Substitutions in a nanobody designed against a DUF2513 protein

The target was a DUF2513 domain-containing protein from Bacillaceae: MKLNHDLIRDLLLAIEEISNGHANFYIETIAQEHLPQYDFEEVEYHNMQLAQAGLIKVANKNSHYVLDLTWDGHQYIASIREQSIWNKTKTVVQPFGVVTLDVIKDVATKFIAKSIGIE

The starting nanobody, numbered sequentially along its chain, was: QVQLQESGGGLVQAGGSLRLTCALSERNDDIDQYGWFRQPPGKEREFVASLYEIVDITHYTDSVKGRFTISRDNAENTLYLQMNSLKTEDTAVYYCAAAEEPLWPDSPDYDYWGQGTQVTVSS

Predicted complex (target, then binder):
Amino acid sequence: MKLNHDLIRDLLLAIEEISNGHANFYIETIAQEHLPQYDFEEVEYHNMQLAQAGLIKVANKNSHYVLDLTWDGHQYIASIREQSIWNKTKTVVQPFGVVTLDVIKDVATKFIAKSIGIE
Amino acid sequence: QVQLQESGGGLVQAGGSLRLTCALSERNDDIDQYGWFRQPPGKEREFVASLYEIVDITHYTDSVKGRFTISRDNAENTLYLQMNSLKTEDTAVYYCAAAEEPLWPDSPDYDYWGQGTQVTVSS
Repeated sequence: MKLNHDLIRDLLLAIEEISNGHANFYIETIAQEHLPQYDFEEVEYHNMQLAQAGLIKVANKNSHYVLDLTWDGHQYIASIREQSIWNKTKTVVQPFGVVTLDVIKDVATKFIAKSIGIE
Repeated sequence: QVQLQESGGGLVQAGGSLRLTCALSERNDDIDQYGWFRQPPGKEREFVASLYEIVDITHYTDSVKGRFTISRDNAENTLYLQMNSLKTEDTAVYYCAAAEEPLWPDSPDYDYWGQGTQVTVSS
């Protein structure tokens, strides 16, 4: 299954919204309540990939039990949180097909810098 | 409002080179993308090249790849199209364009357009 960067963004935003350091949720609940536009199989796949990549924290013996974003998860979502930044970033990178998160973060950061007058 | 004006068109023999210049009337820091289009005789306007400003990424239509180069001089507020190894099928009116948002590389939905400059390539 290819990575869906819209799903990754939507999932990270959902976890950020519901987490306060104490609340924990099963990925089934997150998918049903925050990500109904995606098939659960696709959400489950991305949850496992993001946990393996160190962007989200899951329980040691149950990867379906989401605990929080990691520091790296917070840094990535910060670069692409704004819808206008995300839309501009996607338009630039999509002609190349599937790109890495690092490429997405780099392009998004340049648009952020421009929007706040740094560049 | 920014205005675009092409220059550098003319008559050139096949195999020759020509450099088109597009002068922008004022600096517009909101521009995200520049492009060149052309309209061959009796045909619709078609995509030639695009340049994403913030990331300096270029795209070209297949028929001009390796022969044409889009570039920008920010200090002179000028866009260029260097055209090498010209062919008779490159004969067209060439237009420069600018957009205040990124577009798909070959999208015609630019915000600002020049008036065009004629390029004629003779055999």

All structures and binding outcomes below are computational predictions, plausible guesses rather than measured results.

One would have expected the first candidate, V55I, to bind about as tightly as its parent, the starting design. In CDR2, V55 packed against target V107, and the longer isoleucine also reached target K110. The extra contact brought no evident gain, so valine stayed.

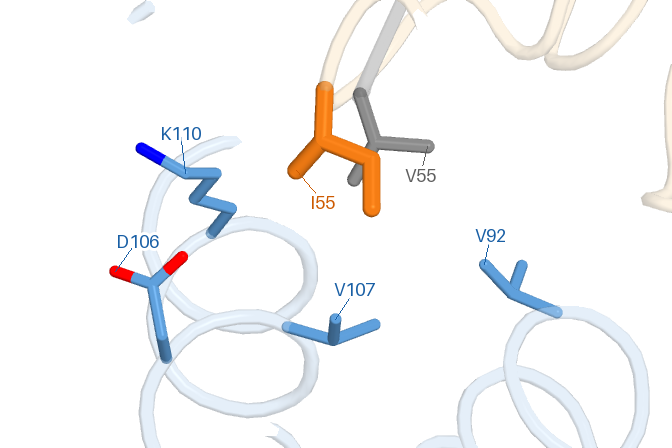
V55I near target V92, D106, V107 and K110, with the old side chain gray, the new one orange and target residues blue. Only one of the repeated predictions is pictured each time, with dashes for its possible hydrogen bonds; the text counts only contacts that most of the models share.

P102I was flagged as probably tighter than the parent. This CDR3 proline had packed against target K88, T91, V92 and F111, and isoleucine kept all but V92. In CDR2, V55 gained target K110 and F111, while I57 gained target V92. In CDR1, I31 lost its backbone hydrogen bond to target K114, and D32 lost its salt bridge to target K88. Replacing the rigid proline may have let the binder settle into nonpolar packing that outweighed those polar losses. This candidate became the parent.

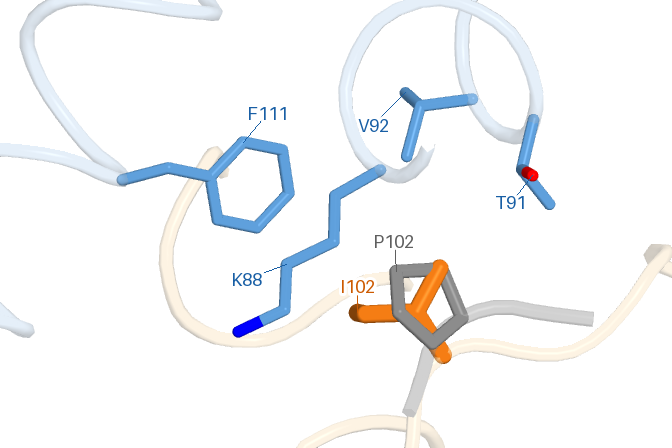
P102I beside target K88, T91, V92 and F111.

Predicted affinity decreased following V55M. The parent's valine sat against target V107, K110 and F111, whereas the methionine variant had no reliable bound arrangement. A long, flexible side chain perhaps fitted this spot less well than a compact one, and it was not kept.

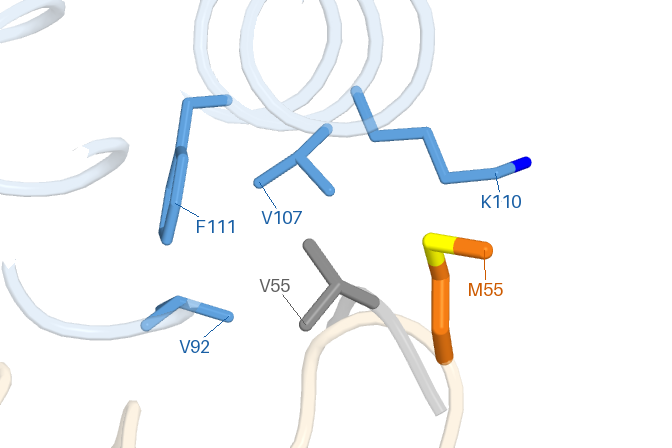
V55M with target V92, V107, K110 and F111.

The computed effect of V55I, now on the parent carrying I102, was strongly negative. The model could no longer place the binder with confidence. Since the same substitution had been neutral earlier, the shift that brought V55 against target K110 and F111 may have left no room for another carbon. A substitution's effect can depend on its background.

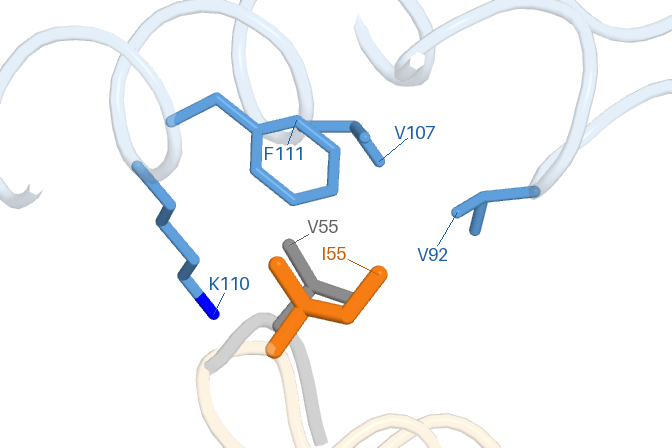
V55I on the I102 parent, with target V92, V107, K110 and F111.

When Y52H+L103R was modeled, the complex was greatly destabilized. In the parent, Y52 of CDR2 packed on target V92, and L103 of CDR3 only grazed target T91. The variant gave no dependable pose. Histidine offered less nonpolar surface, and arginine added positive charge near a lysine-rich face, so either could have been responsible.

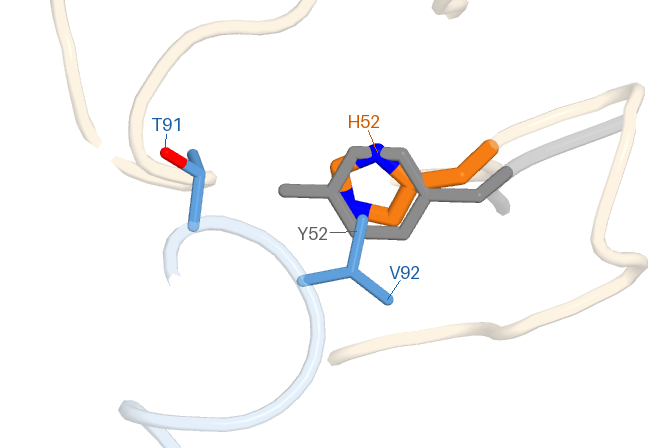
Y52H near target T91 and V92.

One would have expected Y52I+V55D+P105L to bind far more weakly than the parent. The original residues had rested on target V92, on the V107, K110 and F111 patch, and on P95, respectively, and their replacements could not be placed reliably. Burying an aspartate against nonpolar groups is usually costly, but the loss of the tyrosine ring or the CDR3 proline may also have mattered.

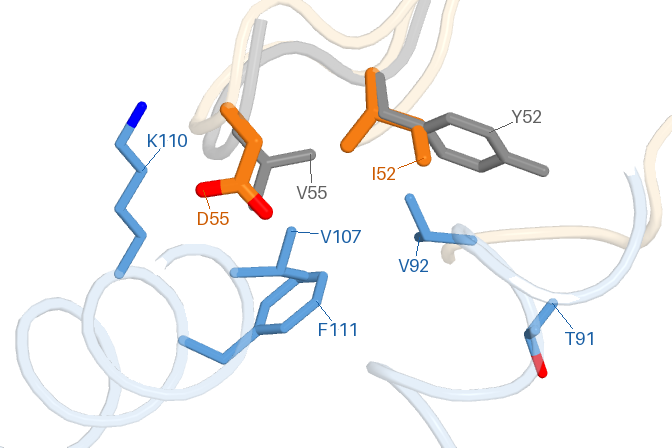
V55D and Y52I laid onto the parent's pose, with target T91, V92, V107, K110 and F111.

I57T was flagged as probably much looser than the parent. I57 in CDR2 had packed against target V92 and F96, and with threonine the binding geometry became uncertain. Threonine is branched like isoleucine but smaller and polar, so this lone substitution suggested that the site needed hydrophobic bulk.

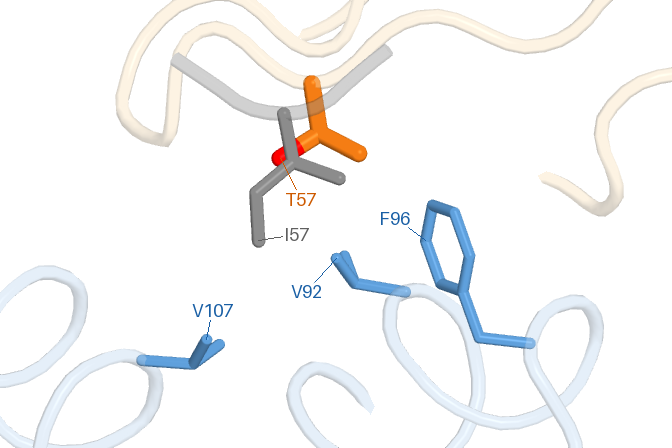
I57T near target V92, F96 and V107.

Predicted affinity fell sharply following D32Q+V55W, and no convincing complex emerged. Glutamine removed the charge behind D32's salt bridge to target K114, while tryptophan put a large ring where valine had met target V107, K110 and F111. Crowding would fit the other results at position 55 on this parent, though the two effects were not separated.

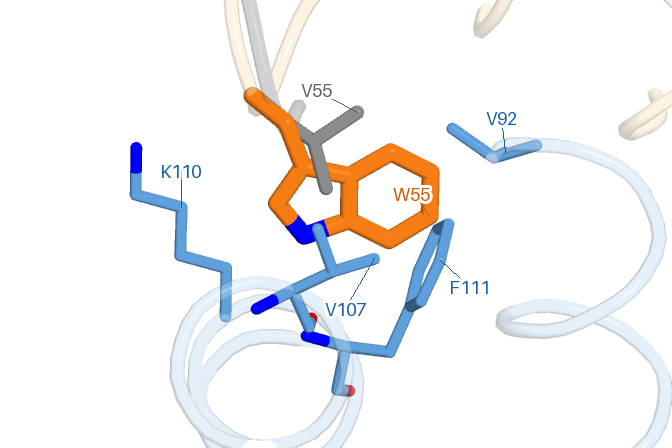
V55W laid onto the parent's pose, with target V92, V107, K110 and F111.

The computed effect of Q33P+W104F was positive. Position 33 in CDR1 made no lasting target contact before or after. In CDR3, W104 had packed on target Q94 and P95, whereas F104 packed on target T91 and Q94, and elsewhere I54 lost target K110. The smaller ring may have sat better against the helix, or proline may have stiffened CDR1. Both were carried into the new parent.

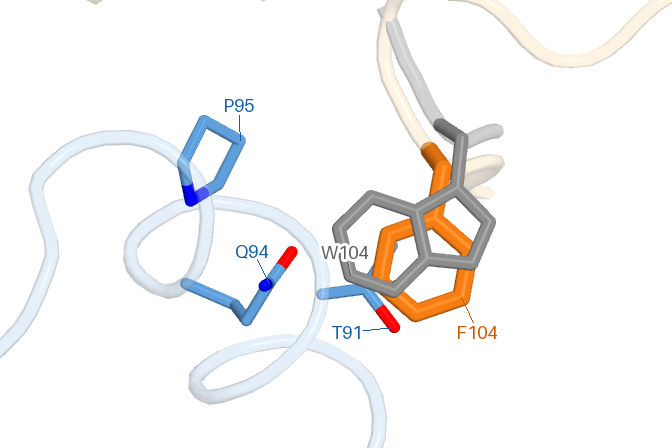
W104F beside target T91, Q94 and P95.

When L103Y+S107G+D111I, all in CDR3, was modeled, the complex was stabilized. Where leucine had only brushed target T91, Y103 made a backbone hydrogen bond to it. The binder's G107 came into light contact with the same threonine, while its position 111 still had no steady contact. F104 gained target N87 and K90 and left Q94, and the binder's P105 left target P95. The loop seemed to have shifted along the helix, perhaps helped by glycine's flexibility. No single substitution could be credited, and all three entered the parent.

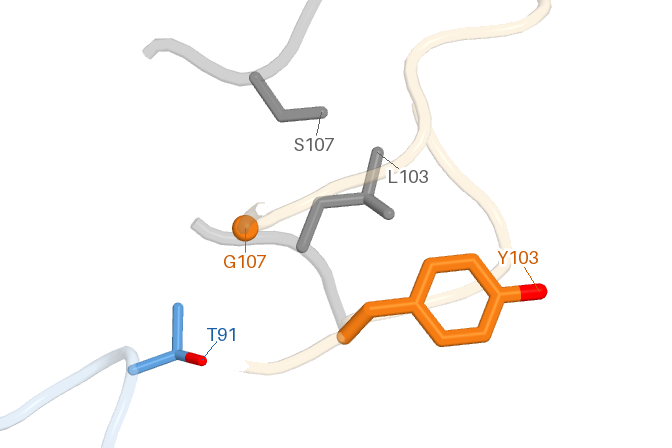
L103Y and S107G near target T91, with the old binder laid onto the new pose.

One would have expected Y52W+I54L+F104V to bind much more weakly than this parent. Y52 had contacted target V92, I54 had met target F111 and K114, and F104 had covered target N87, K90 and T91. The variant had no trustworthy pose. Tryptophan may have been too large or valine too small, but the changed branching at position 54 could not be excluded.

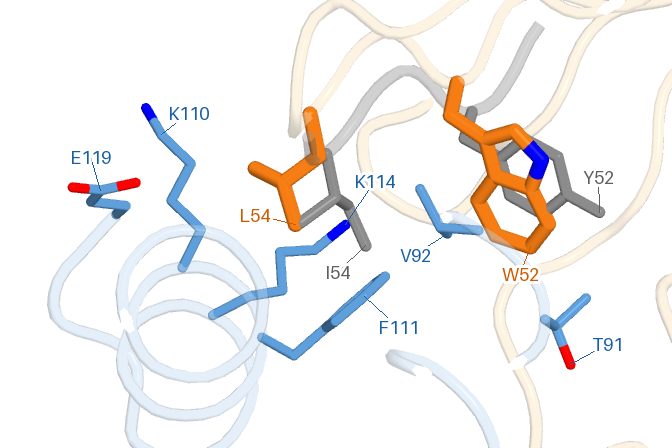
I54L and Y52W with target T91, V92, K110, F111, K114 and E119.

D56G+E101K was flagged as probably far looser than the parent, and the model found no confident placement. Neither D56 in CDR2 nor E101 in CDR3 had steadily touched the target, so direct contacts did not explain the result. Altered loop shape or a more positive net charge were possibilities.

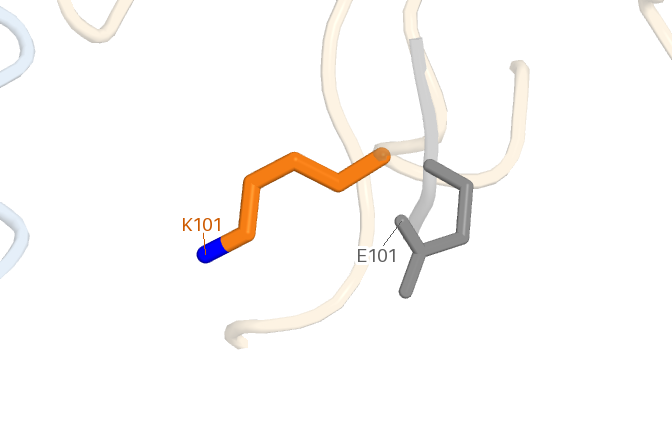
E101K from the D56G+E101K candidate, with no target residue close enough to draw.

Predicted affinity was roughly maintained following E101K alone. Lysine, like glutamate, made no steady target contact. This pointed to D56G, by itself or in combination, as the source of the previous loss, possibly because glycine loosened the loop between V55 and I57. The parent was unchanged.

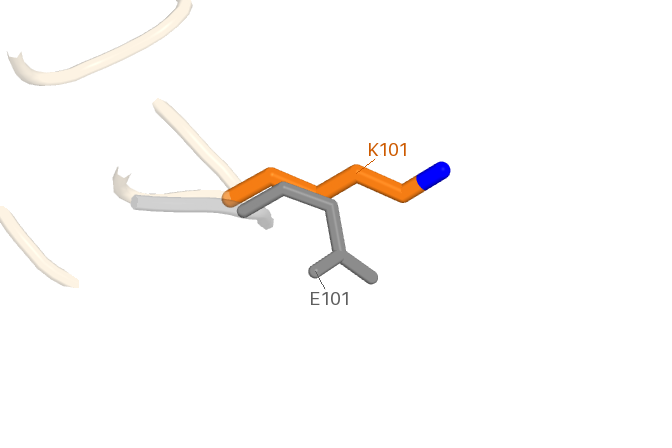
E101K alone, with no target residue near enough to be shown.

The computed effect of I54L+T58A+Y103K was about neutral. L54 kept target F111 and K114 and added K110, while position 58 in CDR2 still only skimmed target F96. K103 retained the backbone hydrogen bond to target T91, suggesting that this bond did not require tyrosine. Leucine's acceptability here also made Y52W or F104V the likelier cause of the earlier loss involving I54L. None of these substitutions was adopted.

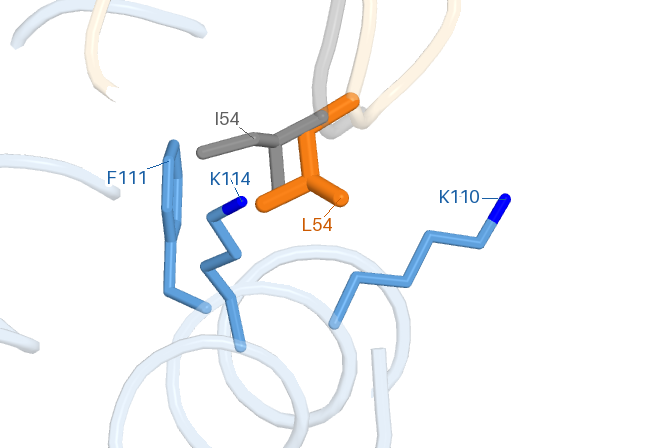
I54L beside target K110, F111 and K114.

When Y52L+F104D was modeled, the complex was severely destabilized and its geometry became unreliable. The candidate removed the aromatic rings that had packed on target V92 and on target N87, K90 and T91. Aspartate might in principle have paired with target K90, but it could not supply phenylalanine's broad nonpolar face. The cost could not be divided between the substitutions.

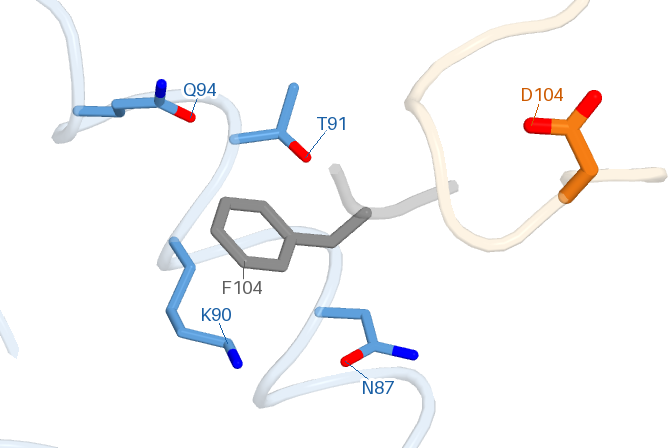
F104D laid onto the parent's pose, with target N87, K90, T91 and Q94.

One would have expected I102V to bind far more weakly than the parent. I102 had packed on target K88 and T91, but valine held no steady contact, and the binder's F104 also lost target T91. Isoleucine's extra carbon apparently provided the reach needed to seat this part of CDR3. Isoleucine was retained.

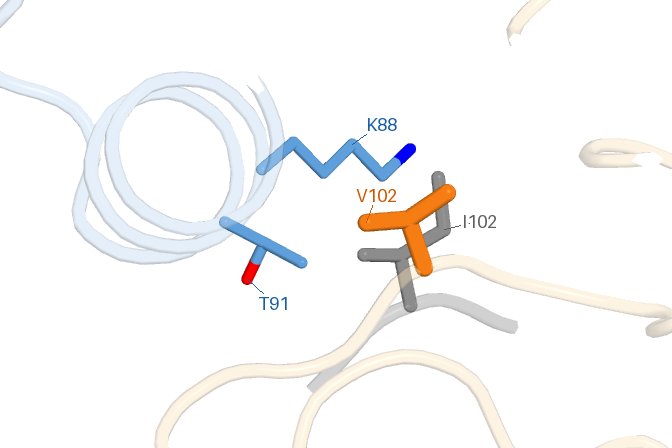
I102V beside target K88 and T91.

The best design overall carried Q33P+P102I+L103Y+W104F+S107G+D111I. It was predicted to bind far better than the start, with moderate confidence in its interface.

Its sequence was: QVQLQESGGGLVQAGGSLRLTCALSERNDDIDPYGWFRQPPGKEREFVASLYEIVDITHYTDSVKGRFTISRDNAENTLYLQMNSLKTEDTAVYYCAAAEEIYFPDGPDYIYWGQGTQVTVSS

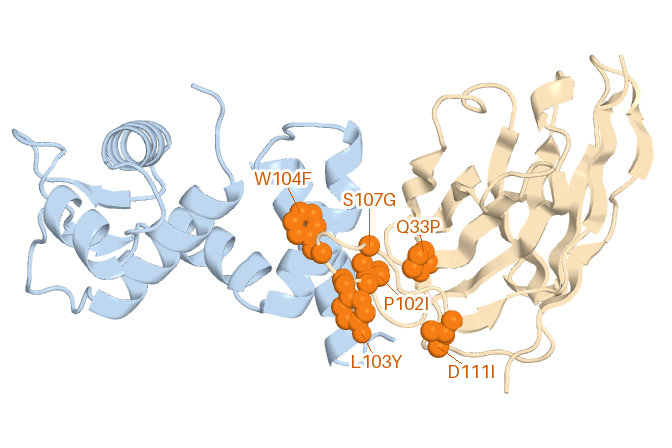
The whole final complex, with the target pale blue, the binder pale orange and side chains that differ from the start as orange spheres.

The predictions favored closely fitted, mostly nonpolar contacts with the target's helices. In CDR2, that meant a compact valine at 55 against target V92, V107, K110 and F111, and a hydrophobic isoleucine at 57 against target V92 and F96. An aliphatic residue at 54, isoleucine or apparently leucine, met target F111 and K114. Y52 covered target V92, and every candidate replacing it fared much worse, although each carried other changes. H59, never varied, hydrogen-bonded to the backbone of target V92 and packed on target V92, P95 and F96.

In CDR3, the predictions favored isoleucine at 102 against target K88 and T91, a backbone hydrogen bond from 103 to target T91, and phenylalanine at 104 across target N87, K90 and T91. They argued against enlarging V55 once I102 was present, putting a small polar residue at 57, or shortening I102 to valine. Less directly, they also disfavored removing the ring at 104 or placing glycine at 56.